Side-chain choices for a nanobody against Wag31

This site on Wag31, a cell wall synthesis protein from Mycobacteriales, poses a problem of mixed chemistry. Acidic and basic side chains lie among nonpolar ones on a largely helical surface, and any polar group that a binder covers must give up some of its water.

Target sequence: MGLSADDVRAVTFSKPPFGARGYREDDVDDFLDRVEATLRGADRLTAAEVREITFRRPRFGHRGYDEREVDAFLDLVEKTLTR

Starting nanobody: QVQLVETGGGLVQPGGSLRLSCTASGFTFSQAMSNWVRQAPGKGLEWLSGIIDRGDRTYYADSVKGRFTISRDNAKNTLYLQMNSLQPDDTAVYFCAKAHQVLLPGGVLAIDFDYWGQGTQVTVSS

This is the structural model for those sequences.
């Protein structure tokens, strides 16, 4: 099973539960732009870079993207790039 | 064939601790996200905790955060759940489960479980 660039463009993430940690949306979105570009042949992101990426916490007053959903999607990305 | 086997359940007094183990075979354990789920008598399934394949990111439901710790040993194909400060409402059958991520139409990521163990009973009682 492999992701397409269109799959990456389409993906959405929930907000975390109240009180839970989230990832800063800007950082995740910027990284997913690189993933999409890599799947279209315009960038060279590696599986190791996907595994090692970290994201900042949301700005004060913002909840961000749910960590588990983002990490689960990045697992699919990593496996796609390893194939 | 995929097999997940839970052990370590039993009877414990309130405030006590138990460590559950789940031994996996029939798939590449080191490449799978793994989870603990429980079912209390007469209740539906409650997701408790998850861990990514590398072991360096863990997730917890609010009901168990701070009391339960998930870990894995990929060399032994084993998933663990350390349960501290157990209370009567922790009484349940505990299952380990292999995660399966599916991207649904509209870009929604679903995290489903494609394989389950048979479960181990945990009873917290005076």
């Amino acid at each position: 099973m492999g992701l397409s660039a269109d799959d990456v463009r389409a993906v959405t993430f929930s907000k975390p539960p109240f009180g839970a940690r989230g990832y800063r949306e800007d950082d995740v979105d910027d990284f997913l732009d690189r993933v999409e570009a890599t799947l279209r042949g315009a960038d060279r992101l590696t599986a190791a870079e996907v595994r090692e990426i970290t994201f900042r916490r949301p700005r004060f007053g913002h909840r961000g993207y749910d960590e588990r959903e983002v990490d689960a999607f990045l697992d699919l990305v990593e496996k796609t790039l390893t194939r | 064939q995929v097999q997940l086997v839970e052990t370590g359940g039993g009877l414990v007094q309130p405030g006590g601790s138990l460590r559950l183990s789940c031994t996996a075979s029939g798939f590449t354990f080191s490449q799978a996200m793994s989870n603990w789920v429980r079912q209390a008598p007469g209740k539906g399934l409650e997701w408790l905790s998850g861990i990514i394949d590398r072991g360096d990111r863990t997730y917890y439901a609010d009901s168990v955060k701070g009391r339960f710790t998930i870990s894995r040993d990929n060399a032994k194909n084993t998933l663990y759940l350390q349960m501290n400060s157990l209370q009567p409402d922790d009484t349940a059958v505990y299952f380990c489960a292999k995660a399966h991520q599916v991207l649904l139409p509209g870009g929604v990521l679903a995290i489903d479980f494609d394989y389950w163990g048979q479960g181990t009973q945990v009873t917290v009682s005076s």

All structures and outcomes here are computed rather than measured, with each design judged at its modelled interface. Residues are numbered sequentially along each chain, without an antibody scheme. Each candidate is made from and compared with the baseline, the best design so far.

1. Would R54Y be a step backward for this binder? No, it is a predicted step forward. In CDR2, the binder's Arg54 rests against the target's Arg51, putting like charges together. Tyr54 removes that repulsion, lies against target residues Val50, Arg51, Asp71, Leu74 and Asp75, and hydrogen-bonds to the Val50 backbone, while its own backbone bonds to Asp75. A broad ring with a polar tip seems to suit this mixed patch. R54Y joins the baseline.

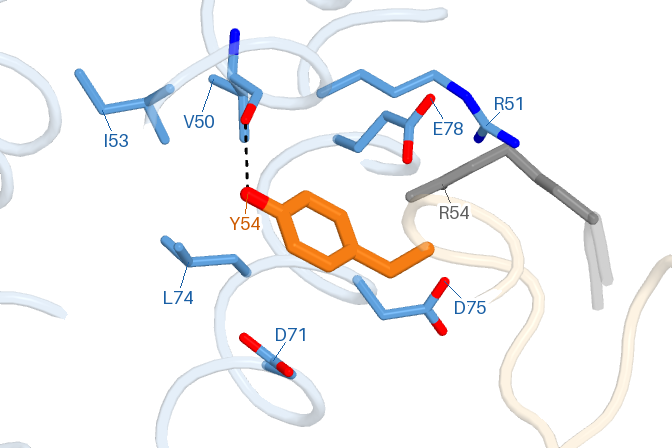
R54Y near Val50, Arg51, Leu74 and Asp75, with the old binder laid onto the new pose, the old side chain gray, the new one orange and target residues blue. These views use one predicted model apiece and draw its polar contacts as dashes; the discussion ignores those that don't recur across predictions.

2. Would you expect Y54K with Y59L to destabilise the complex? Yes, severely, according to the prediction. Lysine replaces the ring beside the target's Arg51 with a positive charge. Leucine cannot make the hydrogen bond from CDR2's Tyr59 to the target's Asp71. Either could matter, but the candidate has no reliable pose to inspect.

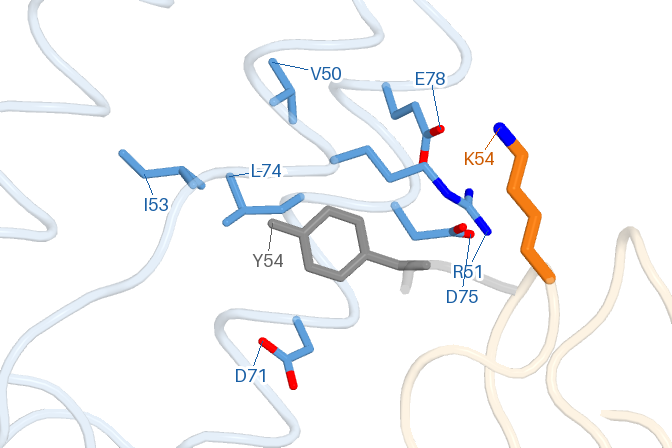
Y54K laid onto the earlier pose, near target residues Val50, Arg51 and Asp75.

3. Is it true that Y54E with R57Y would leave binding unaffected? No, predicted binding drops sharply. Glutamate would sit near the target's acidic Asp71 and Asp75. Tyrosine cannot keep the salt bridge to Asp71 made by CDR2's Arg57, which also hydrogen-bonds to the target's Tyr23. Poor charge matching is plausible, though the binder's placement is uncertain.

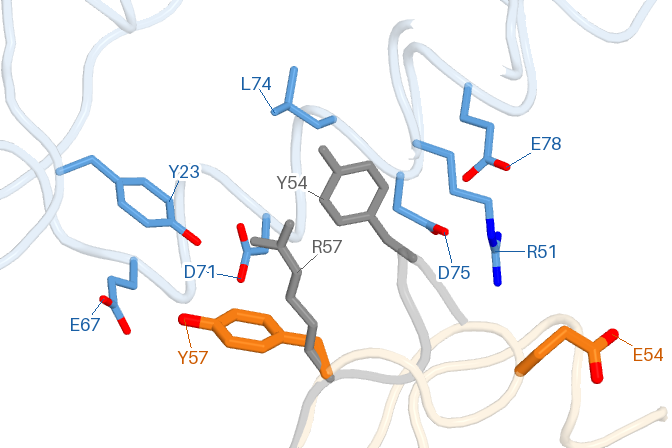
Y54E and R57Y laid onto the earlier pose, near target residues Tyr23, Asp71 and Asp75.

4. Could R57K cost the binder some of its grip? No, the modelled grip stays about as before. Lys57 keeps both the hydrogen bond to the target's Tyr23 and the salt bridge with Asp71, so either long, positive side chain appears to serve. The baseline retains Arg57.

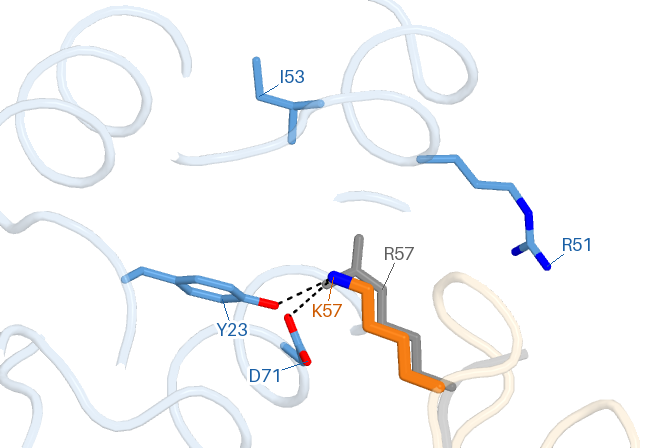
R57K beside target residues Tyr23 and Asp71.

5. Would Y54R with P105S set the binder back? Yes, predicted binding worsens, and no dependable pose emerges. Pro105 in CDR3 has no consistent target contact, though proline can stiffen a loop. Undoing the first candidate's tyrosine probably contributes, while the effect of serine is unknown.

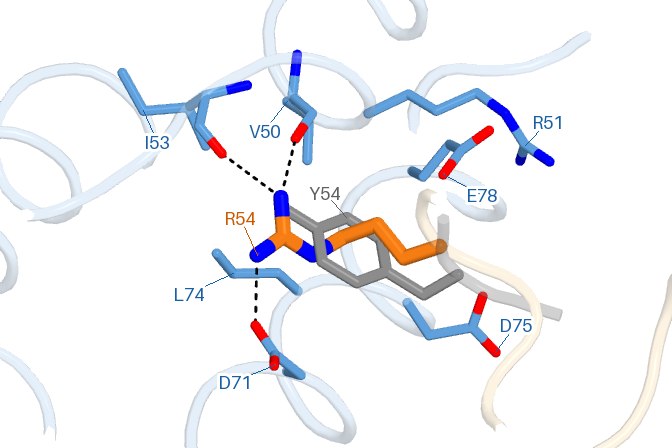
Y54R among target residues Val50, Arg51, Asp71 and Leu74.

6. Should we expect R57L to destabilise the complex? Yes, the computed loss of stability is large. Leucine can neither hydrogen-bond to the target's Tyr23 nor pair with Asp71. The new contacts are unresolved, but the contrast with lysine suggests that this position needs reach and positive charge.

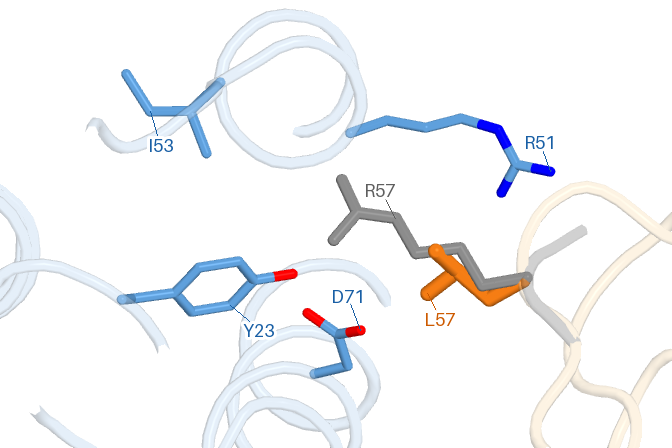
R57L laid onto the earlier pose, near target residues Tyr23 and Asp71.

7. Would N35E leave binding unaffected? No, binding is predicted to rise. Asn35 in CDR1 only grazes the target's Arg68 in the baseline, whereas Glu35 forms a salt bridge with it. The extra length and negative charge probably explain the gain. N35E is carried forward alongside R54Y.

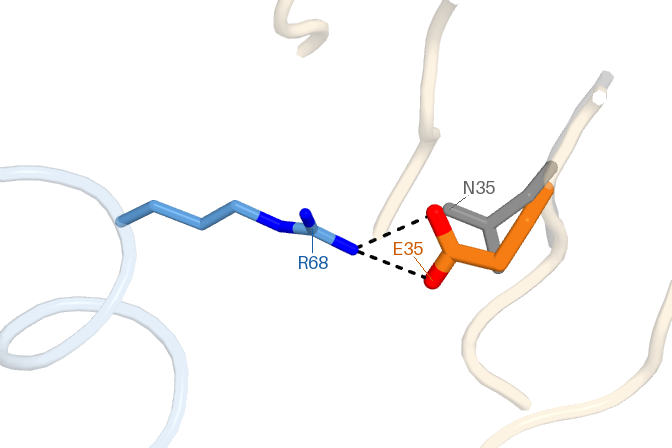
N35E beside the target's Arg68.

8. Could L109A cost the binder some grip? Yes, the modelled grip loosens. Leu109 in CDR3 nestles against the target's Glu69, Ala72 and Phe73. Ala109 instead touches Phe13 and makes a backbone hydrogen bond with Thr12, while the binder's Met33 and Ile111 gain contacts. These apparently fail to replace leucine's bulk against the helix.

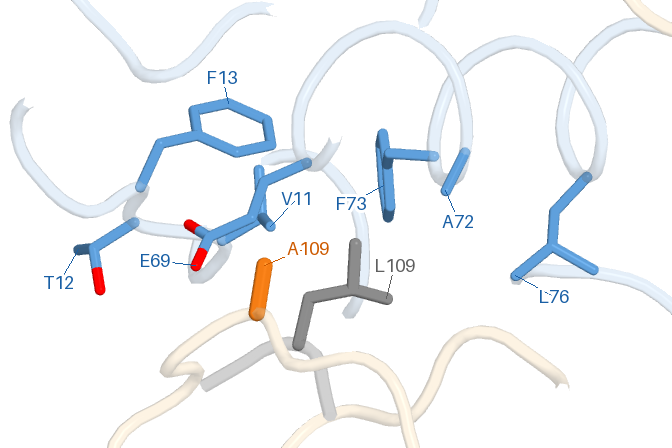
L109A among target residues Thr12, Phe13, Glu69, Ala72 and Phe73.

9. Would G107L with V108S be a step backward? Yes, computed binding worsens. Gly107 in CDR3 hydrogen-bonds through its backbone to the target's Thr12. Leu107 keeps some of this bonding but loses the backbone-to-backbone link, and binder position 108 only skims Thr12 with either side chain. Glycine's flexibility may help align the chains, though the substitutions are not tested separately.

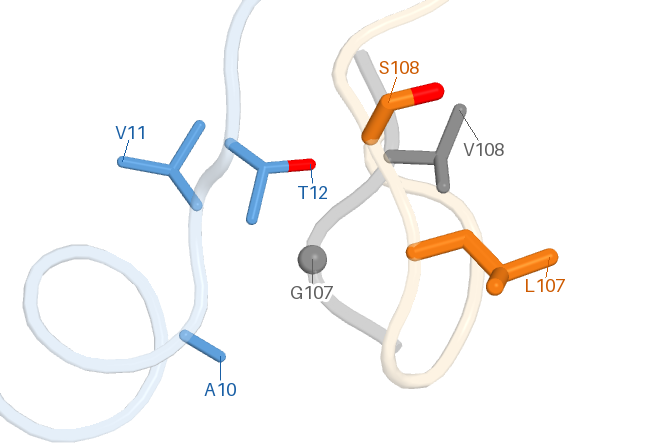
G107L and V108S beside target residues Ala10, Val11 and Thr12.

10. Would you expect I52Y with V108Y to destabilise the complex? Yes, it is predicted to be far less stable. Ile52 in CDR2 fits against the target's Ala72 and Asp75, where a tyrosine may be too large. The binder's Val108 has little contact to lose, but a ring there could alter CDR3. Without a trustworthy pose, both ideas remain conjecture.

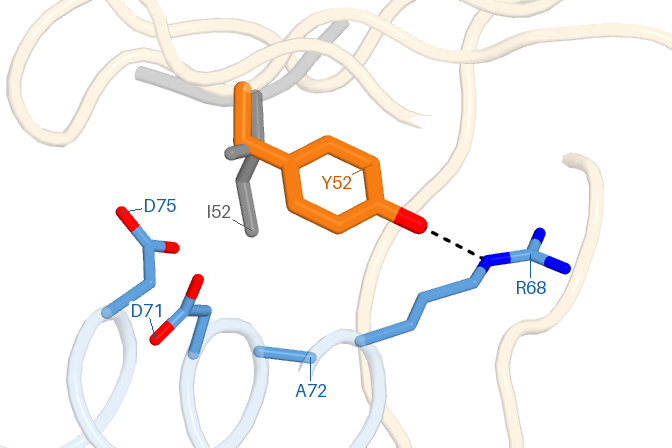
I52Y near target residues Asp71, Ala72 and Asp75.

11. Is it true that L103K with G106M would make no difference to binding? No, predicted binding falls steeply. In CDR3, Leu103 leans on the target's Asp7 and Phe73, and Gly106 brushes Ala10 and Thr12. Lysine might pair with Asp7, but would bring charge to the nonpolar Phe73, and methionine could restrict the loop. The modelled arrangement is too uncertain to settle the cause.

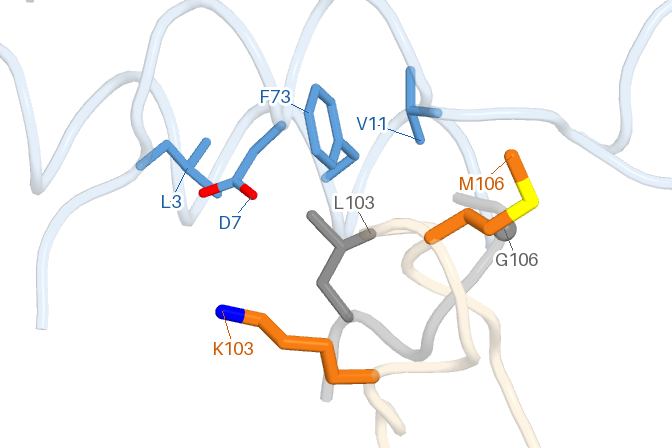
L103K and G106M near target residues Asp7, Val11 and Phe73.

12. Could S34M with R57K loosen the binder's grip? No, the predicted grip tightens. Position 34 in CDR1 has no persistent target contact before or after, and Lys57 preserves arginine's links to the target's Tyr23 and Asp71. The binder's Tyr54 even loses its backbone bond to Asp75. Since R57K alone is about neutral, Met34 is the likelier contributor, but the contacts do not explain why. Both substitutions enter the baseline.

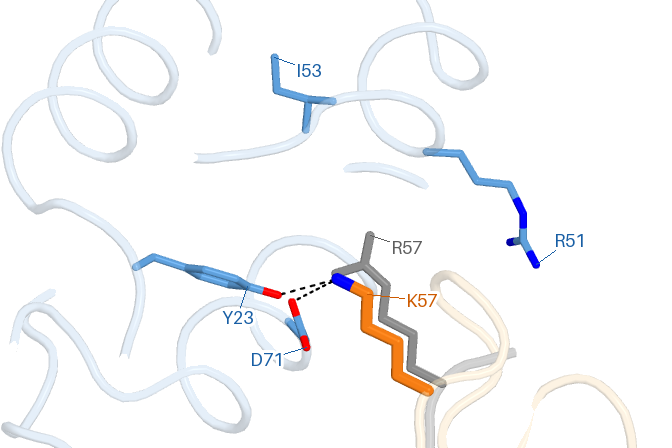
R57K with target residues Tyr23, Arg51, Ile53 and Asp71.

13. Would E35N with G55Q be a step backward? No, the prediction is a step forward. Returning to Asn35 gives up the salt bridge with the target's Arg68. In CDR2, however, where Gly55 scarcely reaches the target's Arg51, Gln55 rests on it and hydrogen-bonds to the backbones of Arg51 and Ile53. The binder's Tyr54 also regains its bond to Asp75. These gains seem to outweigh the lost bridge, and both substitutions are kept.

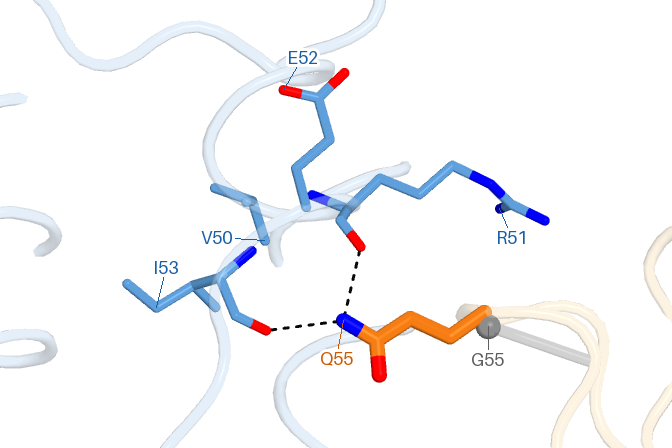
G55Q beside target residues Arg51, Glu52 and Ile53.

14. Should we expect Y54R with G107R to destabilise the complex? Yes, the modelled complex is much less stable. Both arginines find salt bridges, Arg54 with the target's Asp71 and Arg107 with Asp7. Yet tyrosine's packing against Val50 and Asp75 disappears, as do part of the bonding to Thr12 and the bridge from the binder's Asp56 to the target's Arg51. New charge pairs apparently need not repay what they displace.

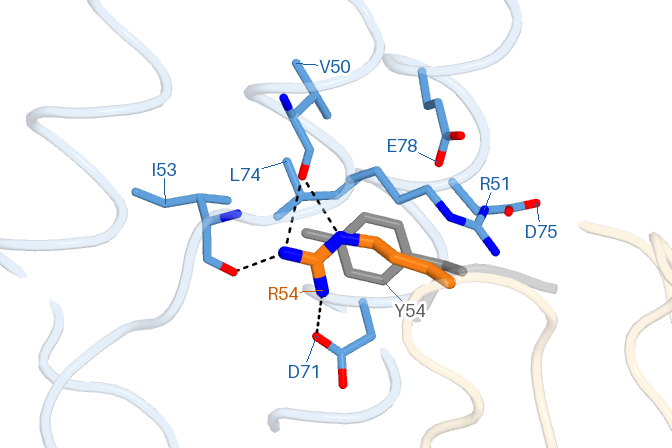
Y54R near target residues Val50, Arg51, Ile53 and Asp71.

15. Would binding be unaffected by L109V? No, it is predicted to drop. Val109 still touches the target's Phe73 but no longer reaches Glu69 or Ala72, and the binder's Gly107 loses a hydrogen bond to Thr12. Together with the alanine result, this suggests that a nonpolar side chain here also needs leucine's length.

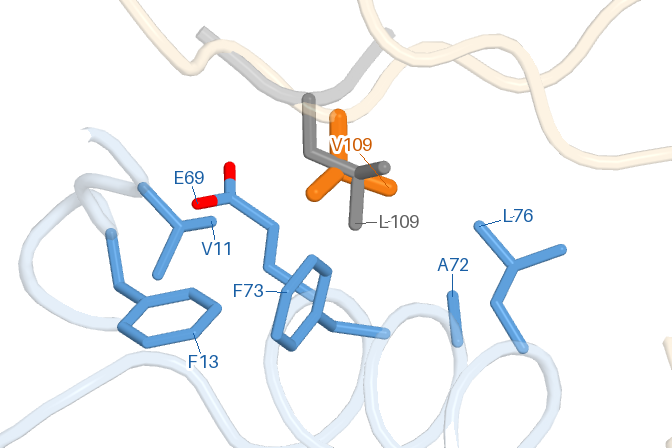
L109V near target residues Glu69, Ala72 and Phe73.

16. Could Y54R with Q55R cost the binder some grip? Yes, the computed grip loosens greatly. Arg54 pairs with the target's Asp71, and Arg55 with Glu52. But the packing against Val50 is lost, along with glutamine's bonds to the Arg51 and Ile53 backbones and the salt bridge from the binder's Asp56. Crowding positive charge around the target's Arg51 may add to the cost.

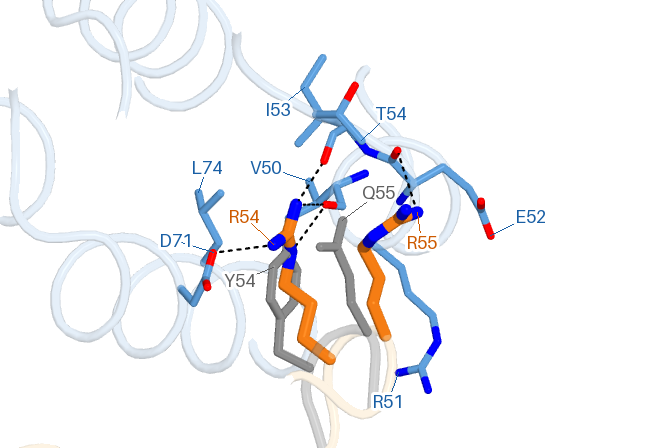
Y54R and Q55R among target residues Arg51, Glu52, Ile53 and Asp71.

17. Would L103M with G107L set the binder back? Yes, predicted binding is far worse. Methionine may fit the target's Asp7 and Phe73 less snugly than leucine, and Leu107 may again disturb the backbone pairing with Thr12. The binder cannot be placed reliably, so the share of each substitution is unknown.

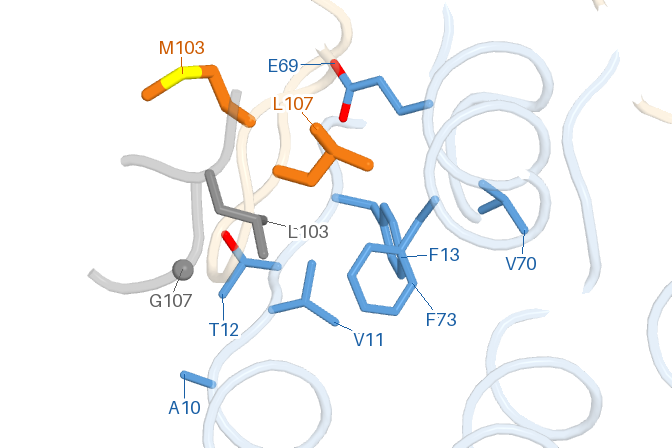
L103M and G107L laid onto the earlier pose, near target residues Val11, Thr12 and Phe73.

The best design overall is candidate 13, which carries S34M, R54Y, G55Q and R57K. It has a confidently modelled interface and is predicted to bind far better than the start.

Its sequence: QVQLVETGGGLVQPGGSLRLSCTASGFTFSQAMMNWVRQAPGKGLEWLSGIIDYQDKTYYADSVKGRFTISRDNAKNTLYLQMNSLQPDDTAVYFCAKAHQVLLPGGVLAIDFDYWGQGTQVTVSS

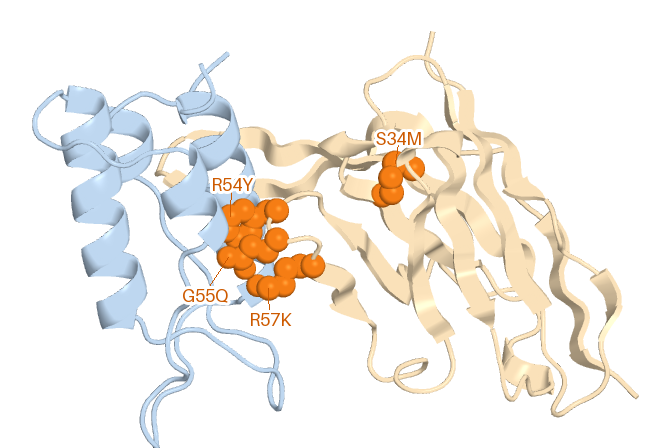
The whole final complex, with the target pale blue, the binder pale orange and side chains that differ from the start as orange spheres.

What does this target want from a binder? In CDR2, the predictions favor tyrosine at 54 to cover the patch around the target's Val50 and Leu74, glutamine at 55 to bond with nearby backbone, and lysine or arginine at 57 to meet Tyr23 and Asp71. In CDR3, they favor leucine at 109 against the target's Ala72 and Phe73, and probably glycine at 107 beside Thr12.

The binder's Ile52, Tyr59 and Leu103 supply further packing, though each is varied only in a pair, and the untested Gln101 hydrogen-bonds to the target's Ala72 and Asp75. In CDR1, Met34 may help indirectly, while Glu35 is favorable but dispensable. The predictions argue against charged residues at 54, leucine at 57, shorter side chains at 109, and salt bridges gained at the expense of existing packing and backbone hydrogen bonds.